Antibody Fv variants against a Bacillaceae thiamine-binding protein domain

A lysine stood out on the largely helical site of the target, a thiamine-binding protein domain-containing protein from Bacillaceae: both the heavy chain (HC) and light chain (LC) of the starting Fv reached it. Nothing here was measured; every structure and outcome was computed.

Target sequence: MSTVLAGIQLLPNLKEDHTGGMIDHSLQLVEKSGLRYEVGPLETVVEGDLDSVMSLIQSIQEDAIQTGADELLSHVKIHYRKDGVSFEDKK

Starting Fv: VH: EVQLVQSGAEVKKPGESLKISCKGSGYKYTIYIIGWVRQMPGKGLEWMGMIWVNSGLIRYSPSFQGQVTISADKSITTAYLQWSSLKASDTAMYYCARDSYGYPDEYDGPWGQGTLVTVSS VL: DIVMTQTPLSSPVTLGQPASISCRSSQSLLGPTGSDYLSWLQQRPGQPPRLLIYKASNRASGVPDRFSGSGAGTDFTLKISRVEAEDVGVYYCMQDGFAPTTFGGGTKVEIK

The two are predicted to dock like this:
Amino acid sequence: MSTVLAGIQLLPNLKEDHTGGMIDHSLQLVEKSGLRYEVGPLETVVEGDLDSVMSLIQSIQEDAIQTGADELLSHVKIHYRKDGVSFEDKK
Amino acid sequence: EVQLVQSGAEVKKPGESLKISCKGSGYKYTIYIIGWVRQMPGKGLEWMGMIWVNSGLIRYSPSFQGQVTISADKSITTAYLQWSSLKASDTAMYYCARDSYGYPDEYDGPWGQGTLVTVSS
Amino acid sequence: DIVMTQTPLSSPVTLGQPASISCRSSQSLLGPTGSDYLSWLQQRPGQPPRLLIYKASNRASGVPDRFSGSGAGTDFTLKISRVEAEDVGVYYCMQDGFAPTTFGGGTKVEIK
Repeated sequence: MSTVLAGIQLLPNLKEDHTGGMIDHSLQLVEKSGLRYEVGPLETVVEGDLDSVMSLIQSIQEDAIQTGADELLSHVKIHYRKDGVSFEDKK
Repeated sequence: EVQLVQSGAEVKKPGESLKISCKGSGYKYTIYIIGWVRQMPGKGLEWMGMIWVNSGLIRYSPSFQGQVTISADKSITTAYLQWSSLKASDTAMYYCARDSYGYPDEYDGPWGQGTLVTVSS
Repeated sequence: DIVMTQTPLSSPVTLGQPASISCRSSQSLLGPTGSDYLSWLQQRPGQPPRLLIYKASNRASGVPDRFSGSGAGTDFTLKISRVEAEDVGVYYCMQDGFAPTTFGGGTKVEIK
């Protein structure tokens, strides 16, 4: 199984992007997932195996809708390499 | 009212398999993080692992990884804890608990009633 | 893993008197959103645990106001202003913000 990096930016109700492209509650869910992550100026980057990362993305989108958003625009970039990619590869 | 209802008490012999359940109802939110907790007779609480029922994301305590299997069926809002081969040292009370993940909710953080598992020769 | 250390191990209390329970974590429990993810549980004899306090100081639904939580970072306290007979049991602190979830060793509150 190879490790991926995913850059995640959420826009609930198409409104302002906030703190690393994350809703505050979604960031706590990222922390609770146990996956490595870094909060950037525009997006939050998560590292993990593909299945775990995709499961987390699913959960934080569903959570955003359930906690008050009528719609959500999600920008997700995935760096996927056959041999894996990690934060250390990006320096 | 939010409730977690666990399957009934079990009396087993070493080497037998077992799967116990934790069914949720009454939640305002459909995202469930269900944790499993062991309490050995006369002892404190030990976290075994958790599952995000909606997505299937699982995290085990290092002490329990490889010892049990956690799973879920989101269509019936049920989480499971499973042993392939029970030992006498598995005799304990097992609780499930909903992780509220920090959101205020009048139904925040319910615990199941517990499932007593007795494993004896 | 974050180690949770509770004191005292046992707290015998006269009815109507206060009780105070301390919990110390090996790492800060401050989450990325600025909240401390520390919970207090009550386990009455023969019953499952019950959530009393979440995010250090918020009472769960149905919890009497004689229960209060305080603290931040690594040091937390549960107080019972006037202990009643129904408060007999074991109290646990728990951190539920960071994987894996961990518990304190418990404090037994009993009537002397």

Numbering is sequential along each chain. Binder residues carry HC or LC, and all others belong to the target. The lysine, Lys32, formed a salt bridge with HC Asp99. The HC loops also covered Leu29 and the helix running from Ser52 to Thr67, while the LC lay along Asp24 to Lys32.

Variant 1. HC D99W with LC P32Y was predicted to bind far worse than the starting design. HC Asp99 had paired with Lys32, and LC Pro32 had rested against Leu27, Gln28 and Glu31. The variant could not be placed reliably on the target. Losing the charge pair or crowding either spot with an aromatic ring could have been responsible.

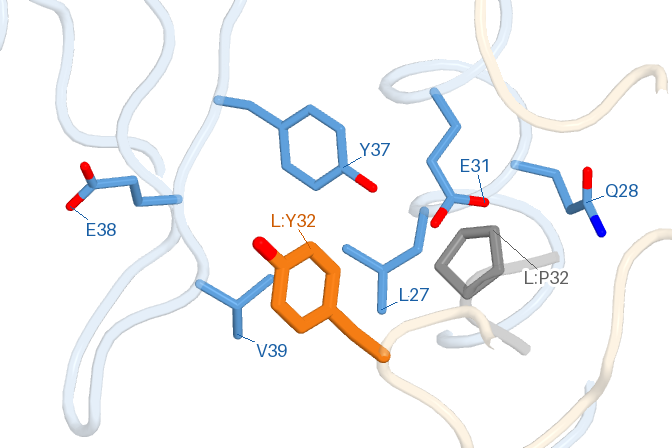
LC P32Y near Leu27, Gln28 and Glu31, with the old side chain gray, the new one orange and target residues blue. These views use one predicted model apiece and draw its polar contacts as dashes; the text goes by what most predictions agree on, which may be fewer bonds.

Variant 2. HC Y103R was favored by the calculation and became the current lead. In CDR-H3, the tyrosine had lain against His25 and Thr67. Arginine kept those contacts while adding a hydrogen bond to His25 and a salt bridge with Asp63. Its long, positively charged side chain probably suited the nearby acid.

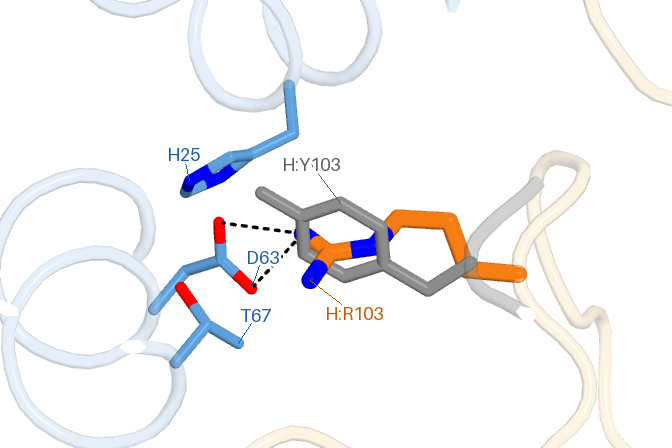
HC Y103R with His25, Asp63 and Thr67.

Variant 3. HC Y101W was predicted to bind worse than the current lead. This CDR-H3 tyrosine had touched Leu29 and hydrogen-bonded to Asp63, whereas tryptophan leaned on Gln28 and Lys32. In this setting, the new packing apparently did not repay what was lost.

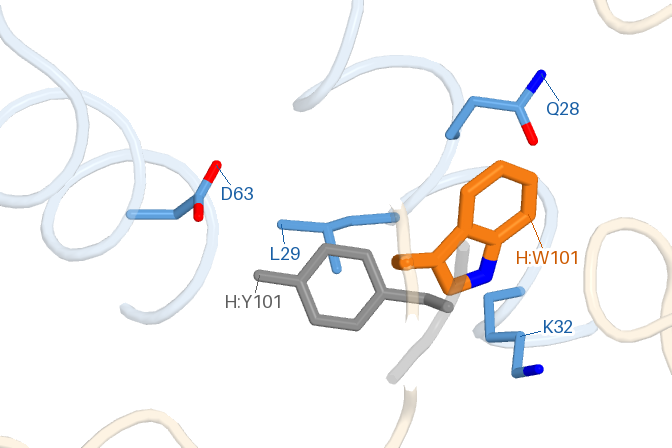
HC Y101W among Gln28, Leu29, Lys32 and Asp63.

Variant 4. HC R59Y left predicted binding about the same and was not kept. The CDR-H2 arginine had donated a hydrogen bond to the Ser33 backbone, and tyrosine instead lay against the neighboring loop residue Gly34, seemingly an even exchange.

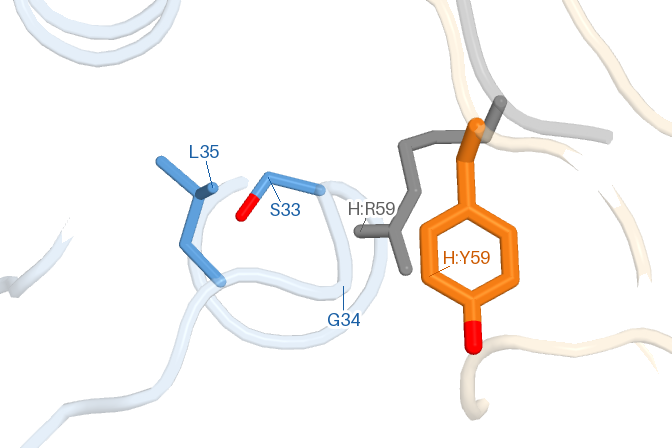
HC R59Y beside Ser33, Gly34 and Leu35.

Variant 5. Together, HC S55R, HC Y101R and LC Y37N were strongly disfavored by the calculation. Each original residue had made a hydrogen bond: HC Ser55 to Ser59, HC Tyr101 to Asp63, and LC Tyr37 to Gln28. No dependable model of the new complex emerged, and the loss could not be assigned to any one replacement.

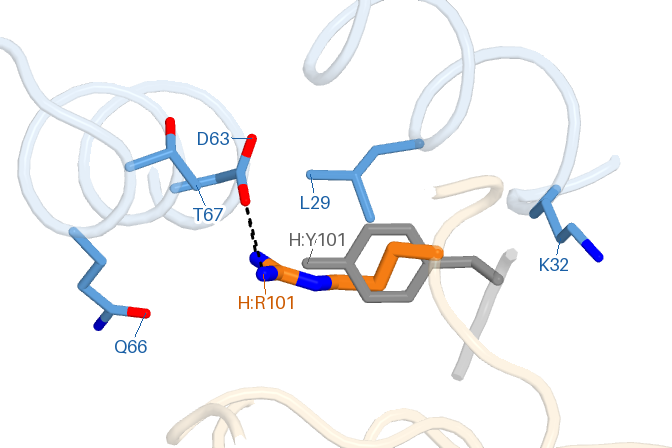
HC Y101R with Leu29, Lys32 and Asp63.

Variant 6. HC I31V plus HC R59D was predicted to bind worse. In CDR-H1, valine retained the isoleucine's contacts with Glu62 and Asp63 and added packing and a backbone hydrogen bond with Gln66. Aspartate lost the arginine's bond to Ser33 and only grazed the target. Elsewhere, HC Tyr101 reached Lys32 and HC Arg103 lost its packing against His25. These mixed changes singled out neither replacement.

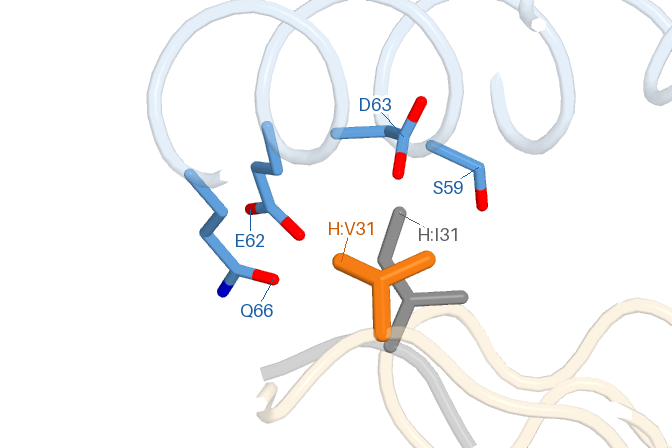
HC I31V near Glu62, Asp63 and Gln66.

Variant 7. HC R59S made little difference to predicted binding, so the current lead stayed. The short serine gave up the hydrogen bond to the Ser33 backbone, while HC Leu57 gained contact with Leu56. As in variant 4, that bond appeared dispensable.

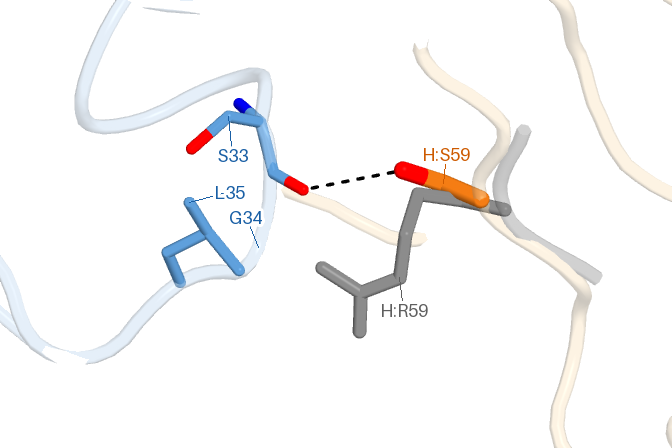
HC R59S next to Ser33, Gly34 and Leu35.

Variant 8. The calculation strongly disfavored HC I33V with HC D99N, and it found no convincing placement for the Fv. HC Ile33 had merely brushed Leu29, whereas HC Asp99 had formed the salt bridge with Lys32. Asparagine has a similar shape but no charge, making the lost bridge the likelier cause, although the replacements were not tested separately.

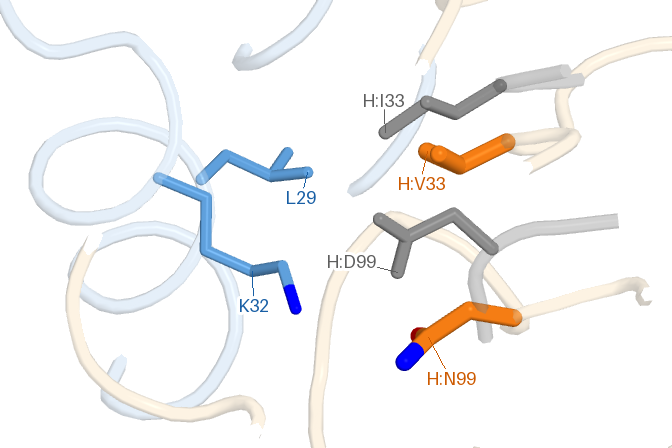
HC D99N and HC I33V with Leu29 and Lys32.

Variant 9. With HC Y29L, predicted binding was essentially unchanged, and the replacement was dropped. The CDR-H1 tyrosine had only skimmed Gln66, and leucine found no lasting contact. HC Arg103 picked up a hydrogen bond to Gln66. The aromatic ring seemed to contribute little in this design.

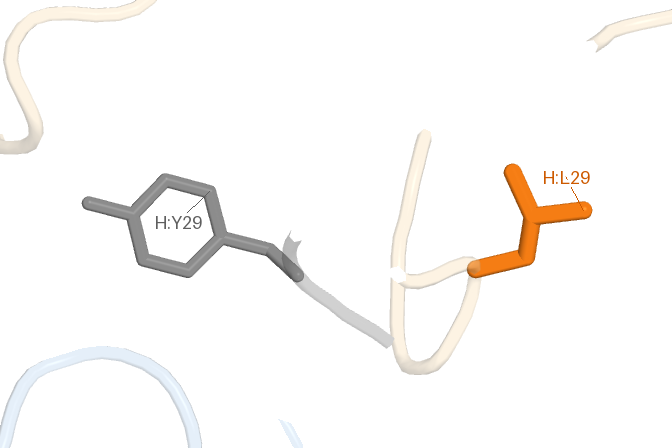
HC Y29L, with the old binder laid onto the new pose and no target residue close enough to draw.

Variant 10. The combination of HC I31L, LC Y37R and LC F98K was predicted to bind better and became the current lead. HC Leu31 met Leu29, Ser59 and Asp63, where isoleucine had met Glu62 and Asp63. LC Arg37 lost the tyrosine's hydrogen bond and most of its contact with Gln28, while LC Lys98 stayed against Glu31 as phenylalanine had. HC Asp99 gained packing with Lys32 and HC Pro104 with His25, but LC Gly97 lost its backbone bond to Gln28. Nonpolar contact with Leu29 or positive charge near Glu31 may have helped; neither was isolated.

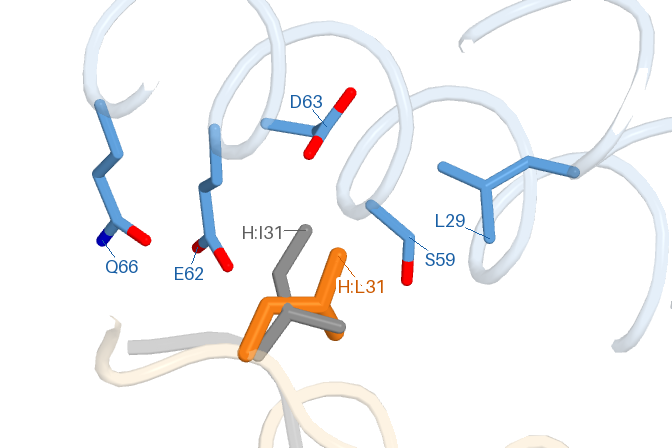
HC I31L among Leu29, Ser59, Glu62 and Asp63.

Variant 11. HC G102F, HC P104A and LC P32M together were predicted to bind far worse. HC Gly102 had sat just within reach of His25 and Gln28, HC Pro104 against His25, and LC Pro32 against Leu27 and Gln28. The new complex was too uncertain to interpret. Glycine and proline strongly influence backbone shape, so the loops may have been distorted.

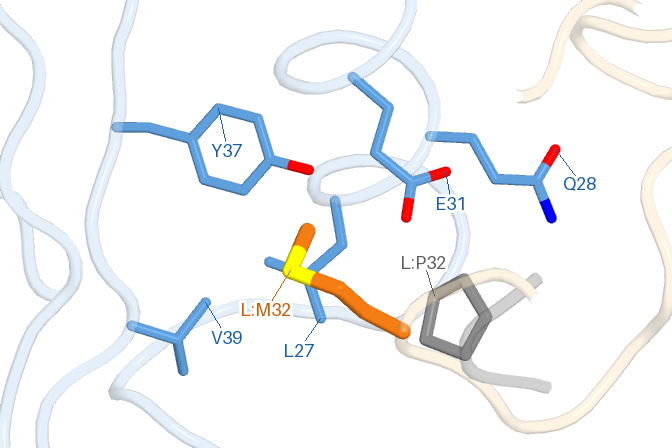
LC P32M near Leu27, Gln28 and Glu31.

Variant 12. HC R59H was neither favored nor disfavored by the calculation and was not adopted. Arginine had rested on Gly34 in the current lead. Histidine touched Ser33 as well and hydrogen-bonded to the Lys32 backbone. Meanwhile, CDR-H1 rearranged its contacts with Gln66 and lost one with Ser59, possibly offsetting any gain.

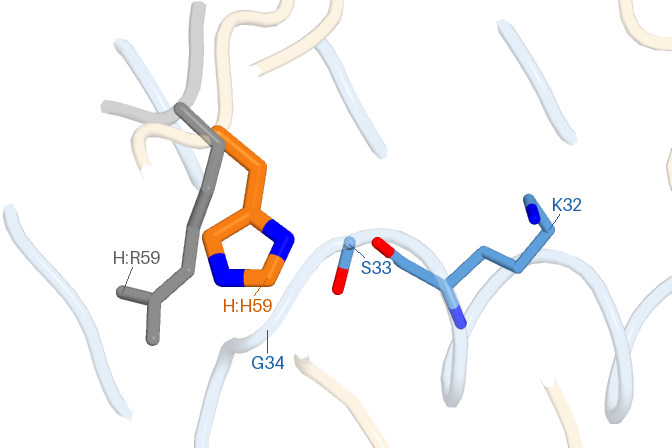
HC R59H with Lys32, Ser33 and Gly34.

Variant 13. HC L57S alone was strongly disfavored by the calculation. The CDR-H2 leucine had covered Ser52, Ser55 and Leu56 of the target, and the serine variant had no trustworthy binding orientation. A small polar side chain probably could not replace that nonpolar packing.

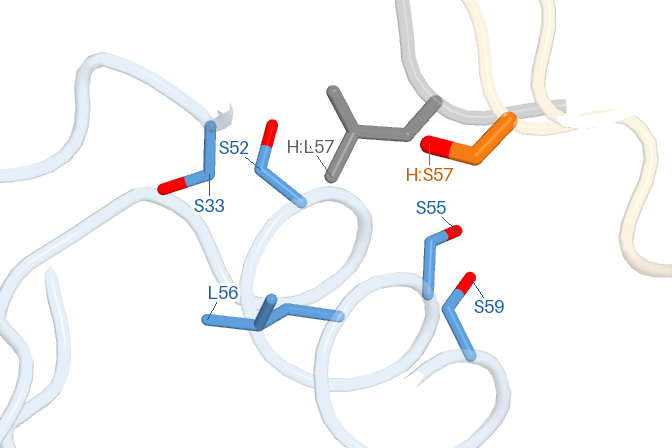
HC L57S facing target Ser52, Ser55 and Leu56.

Variant 14. HC L57T was also predicted to bind far worse. Of the leucine's contacts, threonine preserved only a faint one with target Ser55. HC Ser55 lost its hydrogen bond to Ser59, although HC Ile33 gained contact with Lys32. Threonine was apparently too short or too polar for this patch.

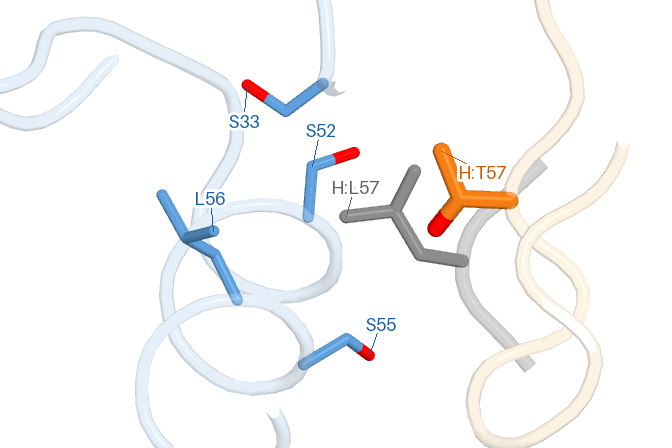
HC L57T with target Ser33, Ser52, Ser55 and Leu56.

Variant 15. Combining HC Y29G, HC I33L and HC Y101F made predicted binding far worse. Glycine gave up the tyrosine's packing against Gln66 and Thr67, and HC Leu33 remained as marginal as isoleucine had been. HC Phe101 kept Leu29 and Lys32 but, lacking a hydroxyl, lost the bond to Asp63. HC Thr30 also lost its hydrogen bonds to Gln66, and HC Leu31 its contact with Ser59. The cost may have accumulated along this helix.

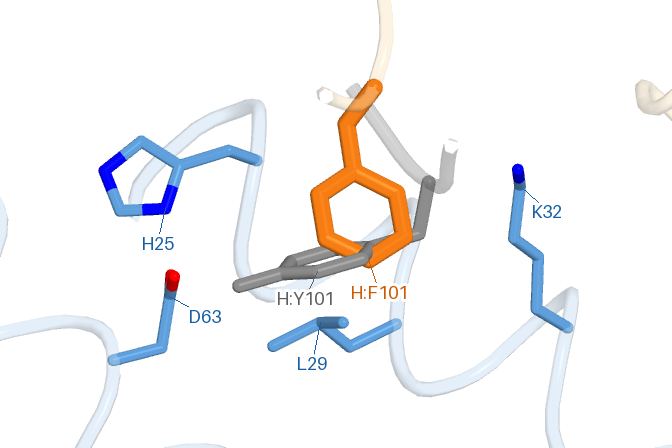
HC Y101F among His25, Leu29, Lys32 and Asp63.

Variant 16. HC W52M with HC Y101W was predicted to bind far better and became the current lead. In CDR-H2, methionine kept the former tryptophan's contacts with Leu29, Lys32 and Ser33 but released Leu56 and Ser59. HC Trp101 lost the hydrogen bond to Asp63, yet still lay against Leu29, Lys32 and Asp63 and added His25. HC Ser55 reached Gln58 and HC Leu57 reached Ser33, while HC Met50 left Lys32 and HC Thr30 lost its backbone bond to Gln66. The contrast with variant 3 suggested that the slimmer HC Met52, or the replacements from variant 10, let HC Trp101 settle differently.

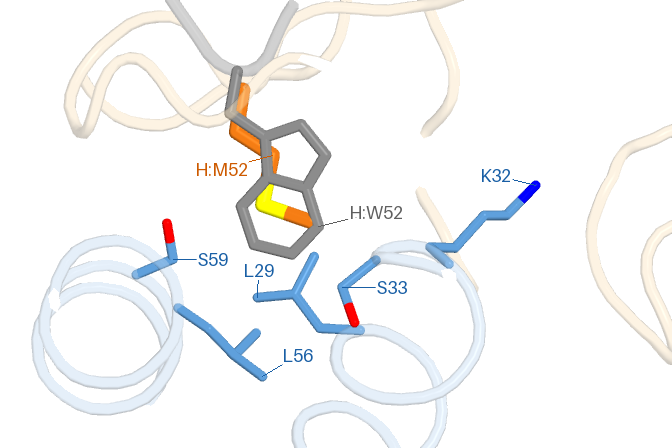
HC W52M with Leu29, Lys32, Ser33, Leu56 and Ser59.

Variant 17. Repeated on the current lead, HC L57S was again predicted to bind far worse. Leucine had contacted target Ser33, Ser55 and Leu56, and with serine no reliable complex was obtained. The need for this packing appeared to persist despite the changes nearby.

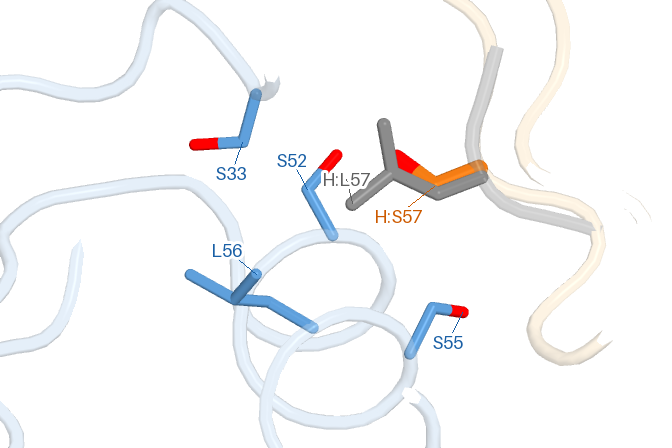
HC L57S near target Ser33, Ser55 and Leu56, with the variant laid onto the earlier design's pose.

Variant 18. The reversion HC W101Y was disfavored by the calculation and was not kept. Tyrosine touched His25, Leu29, Lys32 and Asp63 just as tryptophan had, and it restored the hydrogen bond to Asp63. HC Ile33 also gained contact with Lys32. The contacts therefore did not explain the loss, but the comparison showed that tryptophan itself was preferred in this background.

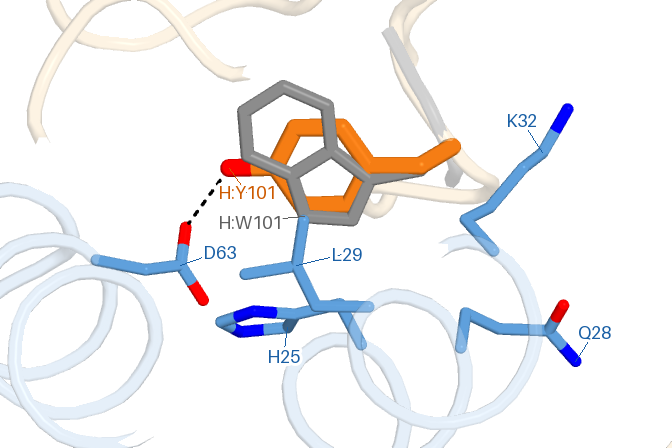
HC W101Y with His25, Leu29, Lys32 and Asp63.

The best design overall was variant 16, which was predicted to bind far better than the starting Fv. It carried HC I31L, HC W52M, HC Y101W, HC Y103R, LC Y37R and LC F98K.

Final Fv: VH: EVQLVQSGAEVKKPGESLKISCKGSGYKYTLYIIGWVRQMPGKGLEWMGMIMVNSGLIRYSPSFQGQVTISADKSITTAYLQWSSLKASDTAMYYCARDSWGRPDEYDGPWGQGTLVTVSS VL: DIVMTQTPLSSPVTLGQPASISCRSSQSLLGPTGSDRLSWLQQRPGQPPRLLIYKASNRASGVPDRFSGSGAGTDFTLKISRVEAEDVGVYYCMQDGKAPTTFGGGTKVEIK

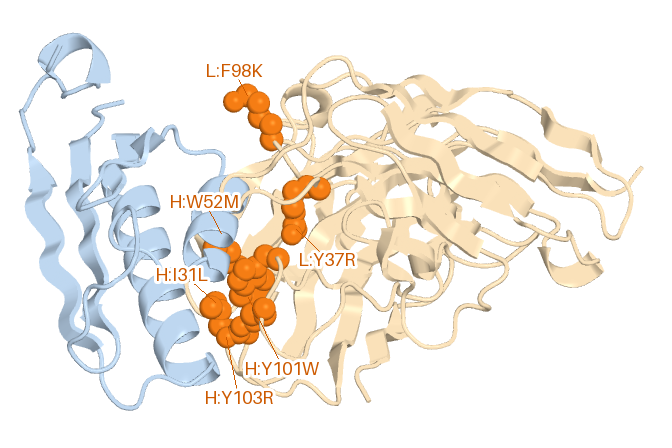
The whole final complex, with the target pale blue, the binder pale orange and side chains that differ from the start as orange spheres.

Against this target, the predictions favored nonpolar packing around Leu29 and Leu56, with opposite charges facing Lys32 and Asp63. Single replacements gave the clearest support to leucine at HC 57, arginine at HC 103 and, in the final background, tryptophan at HC 101. Methionine at HC 52, leucine at HC 31 and the basic residues at LC 37 and LC 98 were favored only within combinations. An acid at HC 99 appeared important for Lys32, which also paired with LC Asp96 in the final model.

The predictions argued most directly against small polar side chains at HC 57. Combinations that removed the charge at HC 99, put arginine or phenylalanine at HC 101, or replaced HC Gly102 and the interface prolines were also strongly disfavored. By contrast, HC 59 accepted tyrosine, serine or histidine, and HC 29 accepted leucine, with little predicted gain or loss.